# Mutating a nanobody against a Flavobacterium OmpA family protein

The target is an OmpA family protein from Flavobacterium sp.

Target sequence: MLRKISILFILICGVELSAQEQISFYFDSNKFELNKKETNKLNQWILTNNNNKIVAIHGFTDEDGTTGFNDTLARKRVDFVYGIVKDQIKIRDDFKTLSFGEKFQQSANKAENRKVTVYY

Starting nanobody, numbered sequentially along the chain: QVQLQESGGGLVQPGGSLRLSCAASGDISGIAGVGWYRQAPGHQRELVAVKDLLFLTLYTESVKGRFTISRDNARKMVYLQMNSLKPEDTAVYYCNAKYSSGPNGRLEEYDYWGQGTQVTVSS

Computed backbone of the complex, before any changes:
Amino acid sequence: MLRKISILFILICGVELSAQEQISFYFDSNKFELNKKETNKLNQWILTNNNNKIVAIHGFTDEDGTTGFNDTLARKRVDFVYGIVKDQIKIRDDFKTLSFGEKFQQSANKAENRKVTVYY
Amino acid sequence: QVQLQESGGGLVQPGGSLRLSCAASGDISGIAGVGWYRQAPGHQRELVAVKDLLFLTLYTESVKGRFTISRDNARKMVYLQMNSLKPEDTAVYYCNAKYSSGPNGRLEEYDYWGQGTQVTVSS
Repeated sequence: MLRKISILFILICGVELSAQEQISFYFDSNKFELNKKETNKLNQWILTNNNNKIVAIHGFTDEDGTTGFNDTLARKRVDFVYGIVKDQIKIRDDFKTLSFGEKFQQSANKAENRKVTVYY
Repeated sequence: QVQLQESGGGLVQPGGSLRLSCAASGDISGIAGVGWYRQAPGHQRELVAVKDLLFLTLYTESVKGRFTISRDNARKMVYLQMNSLKPEDTAVYYCNAKYSSGPNGRLEEYDYWGQGTQVTVSS
């Protein structure tokens, strides 16, 4: 009983570090649906995480294309992933999505910016 | 409707510090995140920092370790602490609030923007 309380307290302090888990799924250029490899990754993640709740989904694009095109593309990527997961994993009541388009380039490698990140 | 008003910009020497403030007014229900963007002359507006209402925080790589976004929900304030400023940080800085609908129905997103505050880093 004491060990569980200590783990919970560490997880509340270290849960701010470890309870916020994330996974990213990557898209081909100008695509808003995942290819087969990334679809398999998503399905495998669902099977191993069905006891978790989704907290947020963020969408991104690389810098290629117009701002309007990339805003729409980031949104469609978020919608695609949300559409797959919403009936298979619990969604937290305060769940929100954010789509950044090309306005946030996290990597010099364009492929690494064409992503959706799920927080759970 | 949300209105955003930035303050705290100015001229500073390299290595110096500034703290930007953003006051929000209006109905902030539905705001999913707050952030700071910047735009230098001849460049597109770029994200500097964003903070989810929960606990998620993102920074562009060039400012990590130097800039800190924070907020005070009770006062409807967002802050950007900028340390170790460099000439490449020179830009107009915009406060941003991101609306997102909840999981019911169609997901919708808006951005609200302040008018901007100039930050100039020069010797």

All structures and outcomes here come from computational predictions of the binding interface, and none is measured.

## p.Phe55Leu and p.Lys98Phe

The pair p.Phe55Leu and p.Lys98Phe is evaluated for its effect on binding, and the predicted call is unfavorable. In the starting nanobody, Phe55 in CDR2 rests against target Gln20, while Lys98 in CDR3 lies against target Leu98 and Phe100. The variant cannot be placed reliably on the target, so there are no new contacts to interpret, and neither mutation can be blamed alone. The starting design remains the parent sequence.

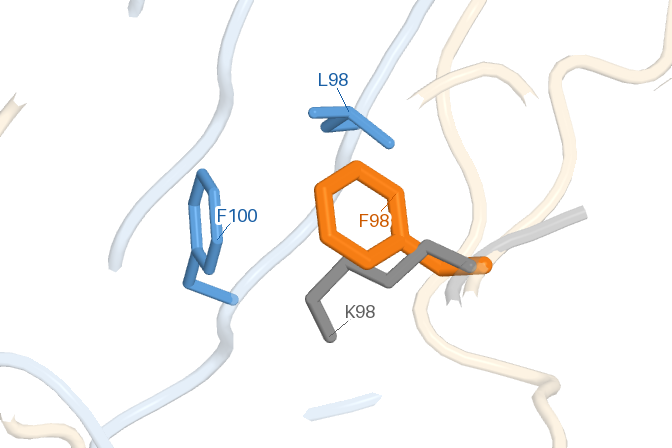
The p.Lys98Phe variant is laid onto the earlier pose, with the old side chain gray, the new one orange, and target Leu98 and Phe100 blue. Only one of the repeated predictions is pictured each time, with dashes for its possible hydrogen bonds; the text goes by what most predictions agree on, which may be fewer bonds.

## p.Tyr59Leu

The predicted outcome of p.Tyr59Leu is a more stable complex. Tyrosine and leucine at this CDR2 position both merely graze target Phe104, and the differences appear elsewhere. Binder Leu58 gains contact with target Phe60 and Phe100, and binder Lys98 gains a hydrogen bond to the backbone of target Ser99, although binder Phe55 leaves target Gln20. The benefit may therefore be indirect, arising from how neighboring residues settle. This variant becomes the parent sequence.

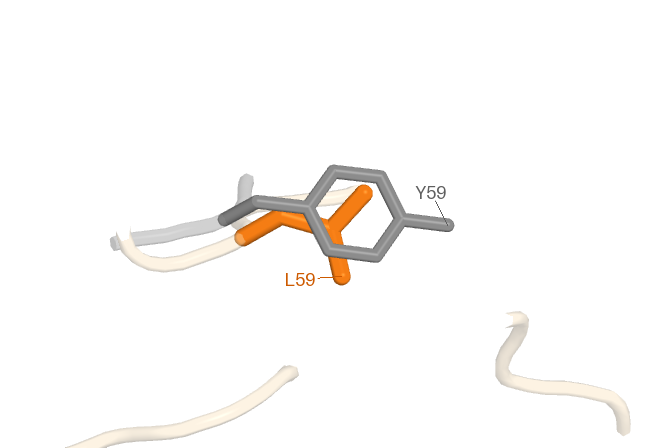
The p.Tyr59Leu site is shown, with no target residue close enough to draw.

## p.Ala32Trp

Against the target, the p.Ala32Trp variant is predicted to perform far worse than the parent sequence. Binder Ala32, in CDR1, sets its methyl group against target Lys96, whereas the tryptophan variant has no dependable pose. A large indole ring probably cannot fit where the two proteins approach so closely.

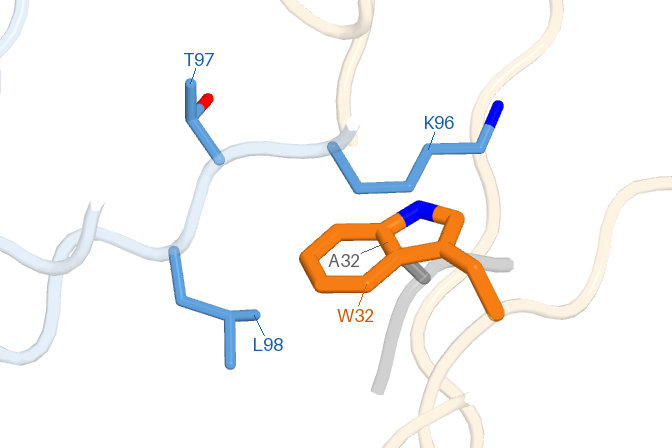
The p.Ala32Trp site appears with target Lys96, Thr97 and Leu98.

## p.Glu109Tyr

When it comes to p.Glu109Tyr, predicted binding gets worse. Binder Glu109, in CDR3, lies along target Leu98 and Ser99, hydrogen bonding to their backbone and to the serine side chain. Tyrosine instead leans on target Arg75 and hydrogen bonds to target Asp79. Binder Leu58 also loses its packing with target Phe60, as does binder Ser100 with target Lys96. A carboxylate can accept several hydrogen bonds at once, and the new helix contacts apparently do not replace that hold on the strand.

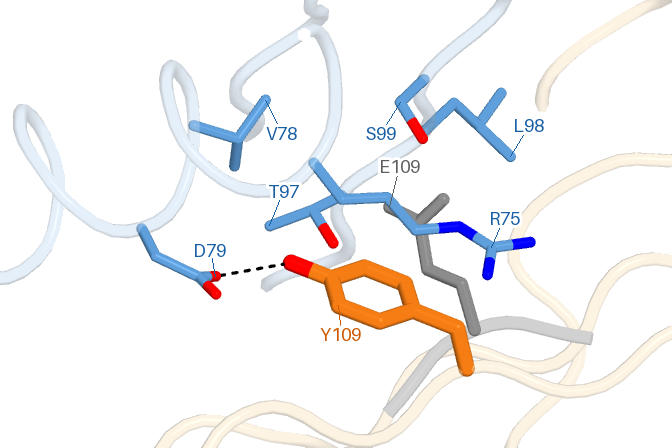
The p.Glu109Tyr site appears with target Arg75, Asp79, Leu98 and Ser99 among its neighbors.

## p.Gly33Val

For p.Gly33Val, the computed call on binding is strongly unfavorable. Binder Gly33, in CDR1, only brushes target Leu98, and with valine no convincing complex emerges. A branched side chain may crowd this spot, or the backbone may need a conformation that glycine adopts more easily. Little contact does not necessarily mean spare room.

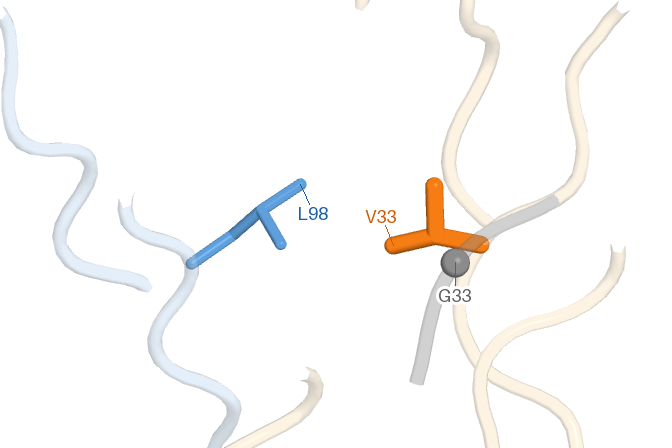
The p.Gly33Val site is shown beside target Leu98.

## p.Leu59Gly

The modelled outcome of p.Leu59Gly is a less stable complex. Binder Leu59 has only marginal contact with target Phe104, yet the glycine variant lacks a reliable pose. So faint a contact does not explain the result, although added flexibility might unsettle CDR2 in this particular sequence. The parent sequence keeps Leu59.

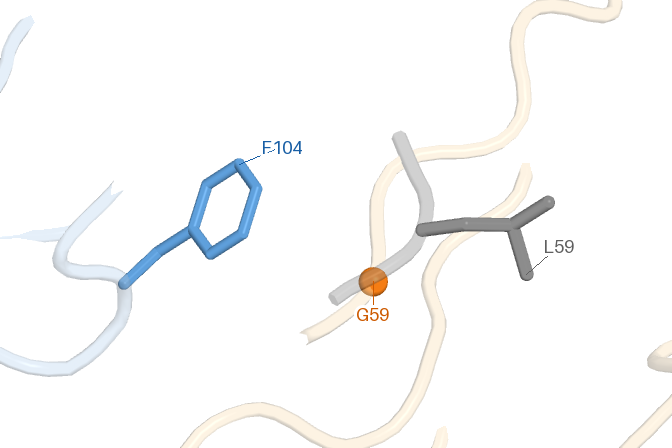
The p.Leu59Gly site is shown beside target Phe104.

## p.Ile31Leu

The p.Ile31Leu variant is predicted to perform better than the parent sequence. Neither side chain at this CDR1 position makes lasting contact with the target, so the contacts offer no explanation. Moving the branch point one carbon away from the backbone could ease the loop's conformation, but that is conjecture. The mutation is carried forward alongside p.Tyr59Leu.

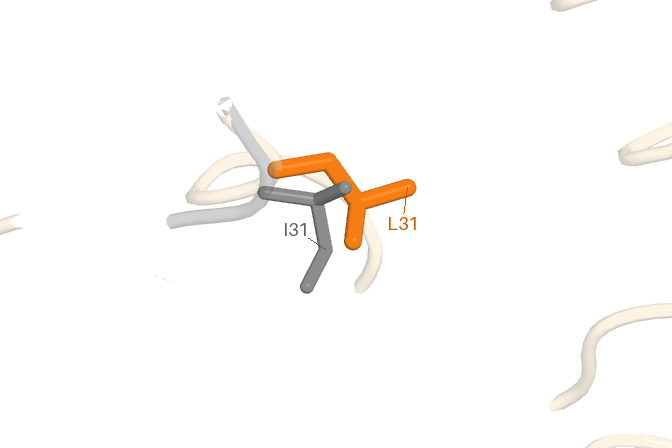
The p.Ile31Leu site is shown, with no target residue near enough to include.

## p.Leu58Met

With p.Leu58Met, predicted binding gets worse. Binder Leu58, in CDR2, nestles against target Phe100 and Phe104. Methionine keeps both and also reaches target Phe60, while binder Glu109 gains a salt bridge with target Arg75. These additions do not account for the decline. One possibility is that flexible methionine costs more to hold in place, or fits the aromatic rings less snugly than leucine.

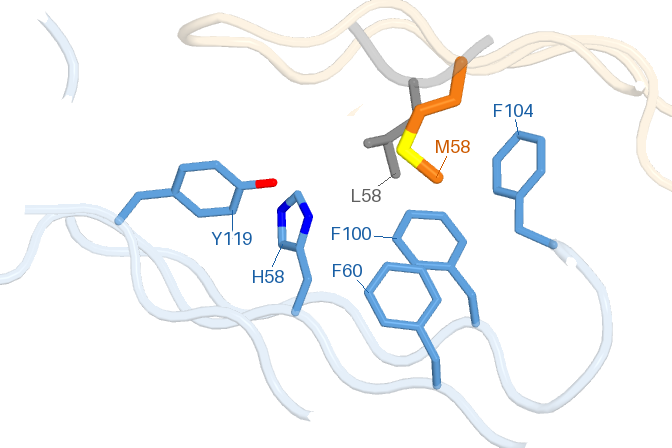
The p.Leu58Met site appears with target His58, Phe60, Phe100, Phe104 and Tyr119.

## p.Lys98Tyr

When p.Lys98Tyr is evaluated, the predicted call is strongly unfavorable. Binder Lys98 both lies against target Leu98 and Phe100 and hydrogen bonds to the backbone of target Ser99. Tyrosine retains only the leucine contact, and the nanobody shifts.

Binder Ala32 separates from target Lys96 and Leu98, and binder Tyr37 from target Lys103. In exchange, binder Thr60 meets target Phe104, binder Asn104 packs against target Tyr82, and binder Gly105 forms a backbone hydrogen bond with target Thr97. Lysine's slender hydrocarbon chain and polar tip seem to support a fit that a rigid ring cannot.

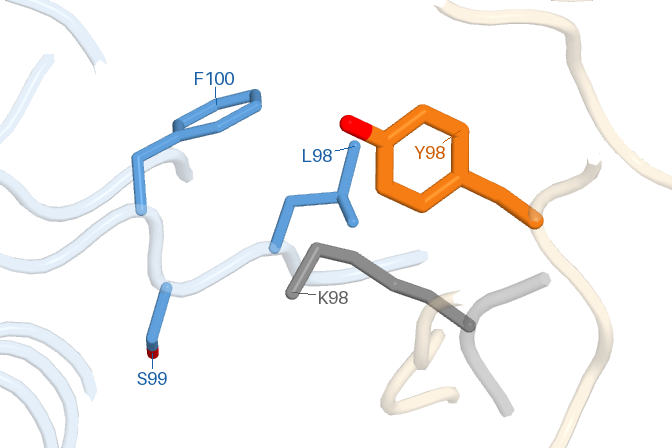
The p.Lys98Tyr site appears with target Leu98, Ser99 and Phe100.

## p.Asn104Pro

The predicted outcome of p.Asn104Pro is a complex of essentially unchanged stability. Binder Asn104, in CDR3, hydrogen bonds through its backbone to target Tyr82. Proline replaces this with packing against target Tyr82 and Phe95. The nonpolar contact plausibly offsets the lost bond, and the mutation is not kept.

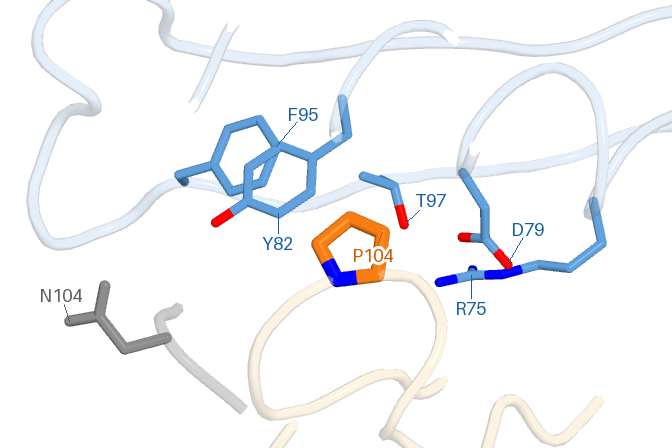
The p.Asn104Pro site is shown with the old binder laid onto the new pose, near target Arg75, Asp79, Tyr82, Phe95 and Thr97.

## p.Leu58Gln

Against the target, the p.Leu58Gln variant is predicted to fare far worse than the parent sequence. Binder Leu58 sits against target Phe100 and Phe104, whereas glutamine yields no trustworthy pose. Burying an amide among aromatic rings would strip away its water without supplying good hydrogen bond partners. That may be why glutamine does more harm here than nonpolar methionine.

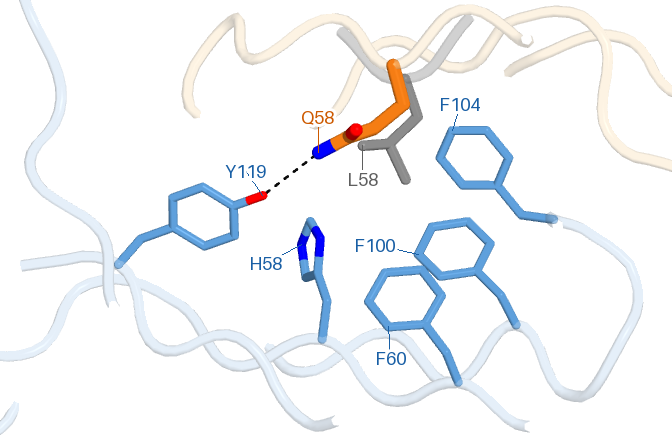
The p.Leu58Gln site appears with target His58, Phe60, Phe100, Phe104 and Tyr119.

## p.Leu56Ile and p.Asn104Gly

When it comes to p.Leu56Ile with p.Asn104Gly, predicted binding gets better. In CDR2, binder Leu56 contacts target Gln20 and Tyr119; isoleucine keeps the tyrosine and exchanges the glutamine for target His58. In CDR3, glycine gives up the backbone hydrogen bond to target Tyr82 and only skims that residue. Binder Ala32 also loses contact with target Leu98.

Isoleucine may fit the target's strands better, or glycine may relax CDR3, but their contributions cannot be separated. Both mutations join the parent sequence.

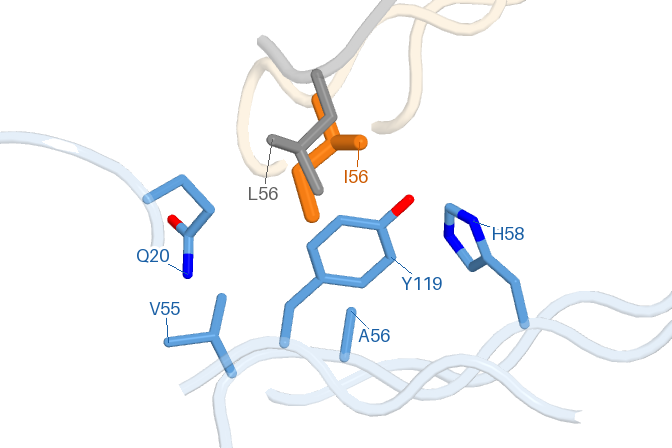
The p.Leu56Ile site appears with target Gln20, Val55, Ala56, His58 and Tyr119.

## p.Gly30Asn and p.Leu58Met

Evaluated together, p.Gly30Asn and p.Leu58Met receive an unfavorable prediction. Binder position 30, in CDR1, hardly reaches target Lys96 with either residue. Binder Leu58 now contacts target His58, Phe60, Phe100 and Phe104, and methionine drops Phe60 from that set. Binder Ile56 loses target His58 and binder Leu107 loses target Thr97, although binder Ala32 regains target Leu98. Methionine is the likelier cause given its earlier result, but this pair alone cannot establish that.

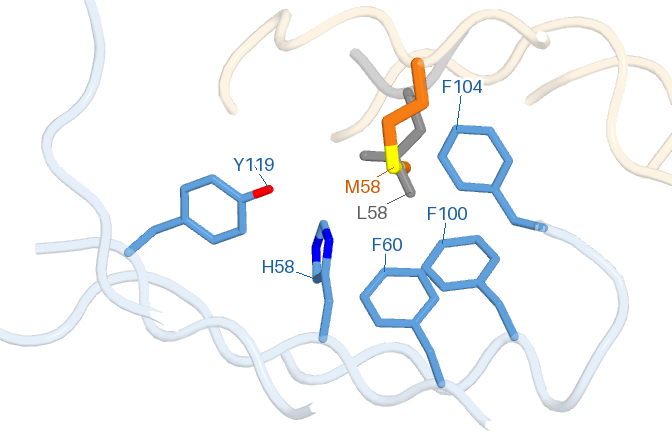
The p.Leu58Met site is shown among target His58, Phe60, Phe100, Phe104 and Tyr119.

## p.Ser100Arg and p.Pro103Lys

The computed outcome of p.Ser100Arg with p.Pro103Lys is a destabilized complex. In CDR3, binder Ser100 hydrogen bonds through its backbone to target Lys96 and also bonds to the backbone of target Thr97. Arginine bonds instead to the backbone of target Phe95 and lies against target Lys96, bringing positive charges together.

Binder Pro103 rests on target Ile91 and Phe95, whereas lysine finds no steady partner. Binder Glu109 also loses its packing against target Ser99. Charge repulsion and lost hydrophobic contact could each contribute.

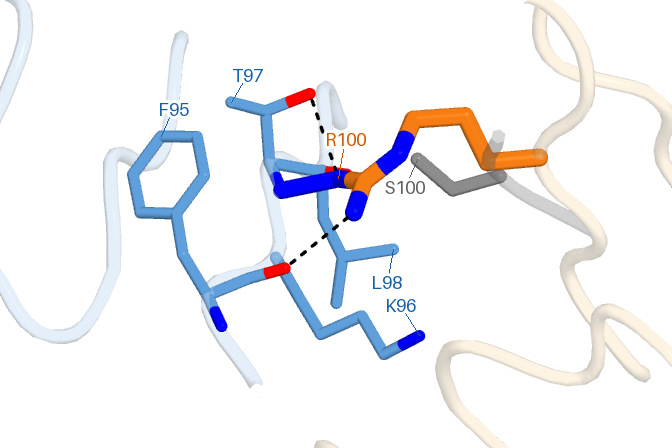
The p.Ser100Arg site appears with target Phe95, Lys96, Thr97 and Leu98.

## p.Ile28Ser

The p.Ile28Ser variant is predicted to perform on par with the parent sequence. Neither residue at this CDR1 position consistently touches the target. Elsewhere, binder Phe55 regains target Gln20, binder Ser100 loses its hydrogen bonds to target Lys96 and Thr97, and binder Pro103 leaves target Phe95. Individual contacts can evidently change without moving the overall prediction. The parent sequence keeps Ile28.

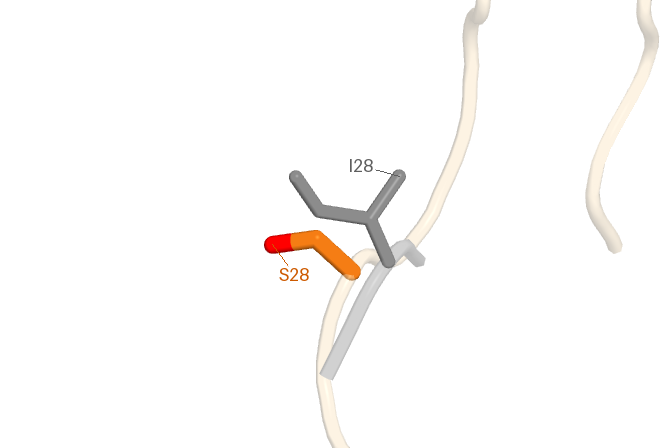
The p.Ile28Ser site is shown, with no target residue close enough to draw.

## p.Gly30Asn

With p.Gly30Asn alone, predicted binding stays about where it was. Binder Gly30 grazes target Lys96, and asparagine makes no persistent contact, so little is lost. This strengthens the inference that p.Leu58Met drives the decline when the two are combined. Asparagine is not carried forward.

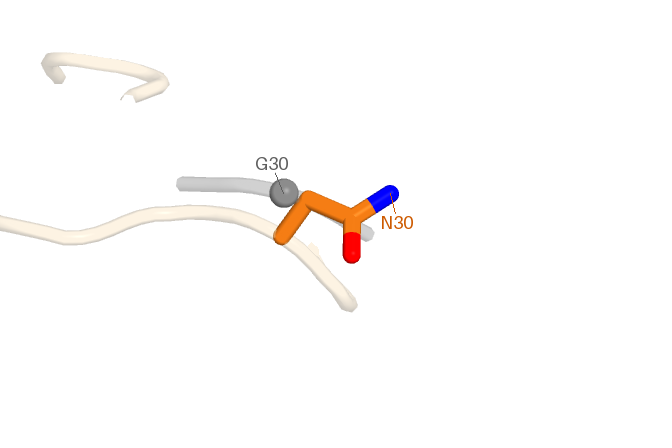
The p.Gly30Asn site is shown, with no target residue near enough to include.

## p.Val50Ile and p.Gly104Met

For p.Val50Ile with p.Gly104Met, the predicted call is strongly unfavorable. Valine and isoleucine at binder position 50, in CDR2, both contact target Phe100. At binder position 104, a glancing contact with target Tyr82 becomes one with target Arg75. The losses lie elsewhere: binder Ile56 leaves target His58, binder Leu107 leaves target Thr97, and binder Lys98 loses its bond to the backbone of target Ser99. Added bulk at either site may disturb the wider fit.

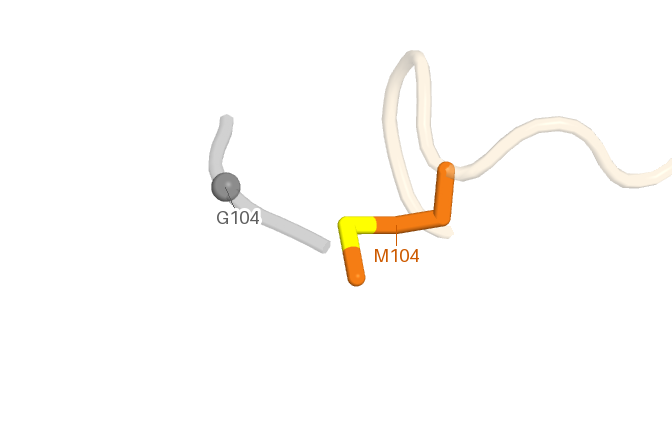
The p.Gly104Met site is shown with the old binder laid onto the new pose and no target residue close enough to draw.

## p.Leu59Gly in the updated parent sequence

In this background, p.Leu59Gly is predicted to leave the complex about as stable as before. Both residues make only slight contact with target Phe104. Binder Asp52 gains target Leu98 and binder Pro103 gains target Asp93, while binder Ile56 loses target His58 and binder Leu58 loses target Phe60. These changes may balance out. The same mutation is unfavorable in the earlier parent sequence, so its effect appears to depend on the surrounding residues. Leucine is retained.

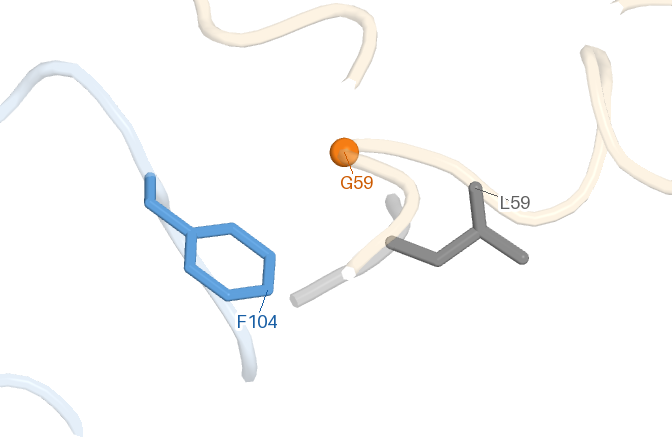
The p.Leu59Gly site appears next to target Phe104.

## The resulting design and what this target wants

The best design carries p.Ile31Leu, p.Leu56Ile, p.Tyr59Leu and p.Asn104Gly. It is predicted to bind far better than the starting nanobody, with moderate confidence in the modelled interface.

Final sequence: QVQLQESGGGLVQPGGSLRLSCAASGDISGLAGVGWYRQAPGHQRELVAVKDLLFITLLTESVKGRFTISRDNARKMVYLQMNSLKPEDTAVYYCNAKYSSGPGGRLEEYDYWGQGTQVTVSS

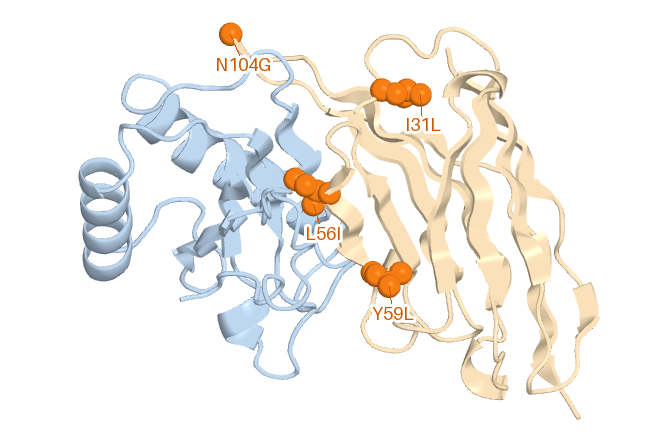
The whole final complex shows the target in pale blue and the binder in pale orange, with side chains that differ from the start as orange spheres.

The predictions favor hydrophobic cover for the target's aromatic surface. Binder Leu58 is central, contacting target His58, Phe60, Phe100 and Phe104, and leucine is preferred there to methionine and especially glutamine. Binder Leu47 and Val50 add contact with target Phe100, and binder Ile56 meets target His58 and Tyr119. From the framework, binder Tyr37 and Trp113 rest against target Lys103.

Along target Lys96 to Ser99, the predictions favor hydrogen bonding combined with close packing. Binder Lys98 supplies a slender chain with a donor tip, Glu109 a carboxylate, and Ser100 a small polar group. Nonpolar CDR3 residues extend this contact, with binder Pro103 on target Ile91 and Phe95, and binder Leu107 on target Tyr82 and Thr97.

The predictions argue for keeping binder positions 32 and 33 small, and against aromatic replacements at 98 and 109. Paired mutations also suggest, less firmly, avoiding positive charge beside target Lys96 and simultaneous enlargement of binder positions 50 and 104. Positions with little direct contact still deserve attention, since leucine at binder positions 31 and 59 improves predicted binding, though such gains may depend on the rest of the sequence.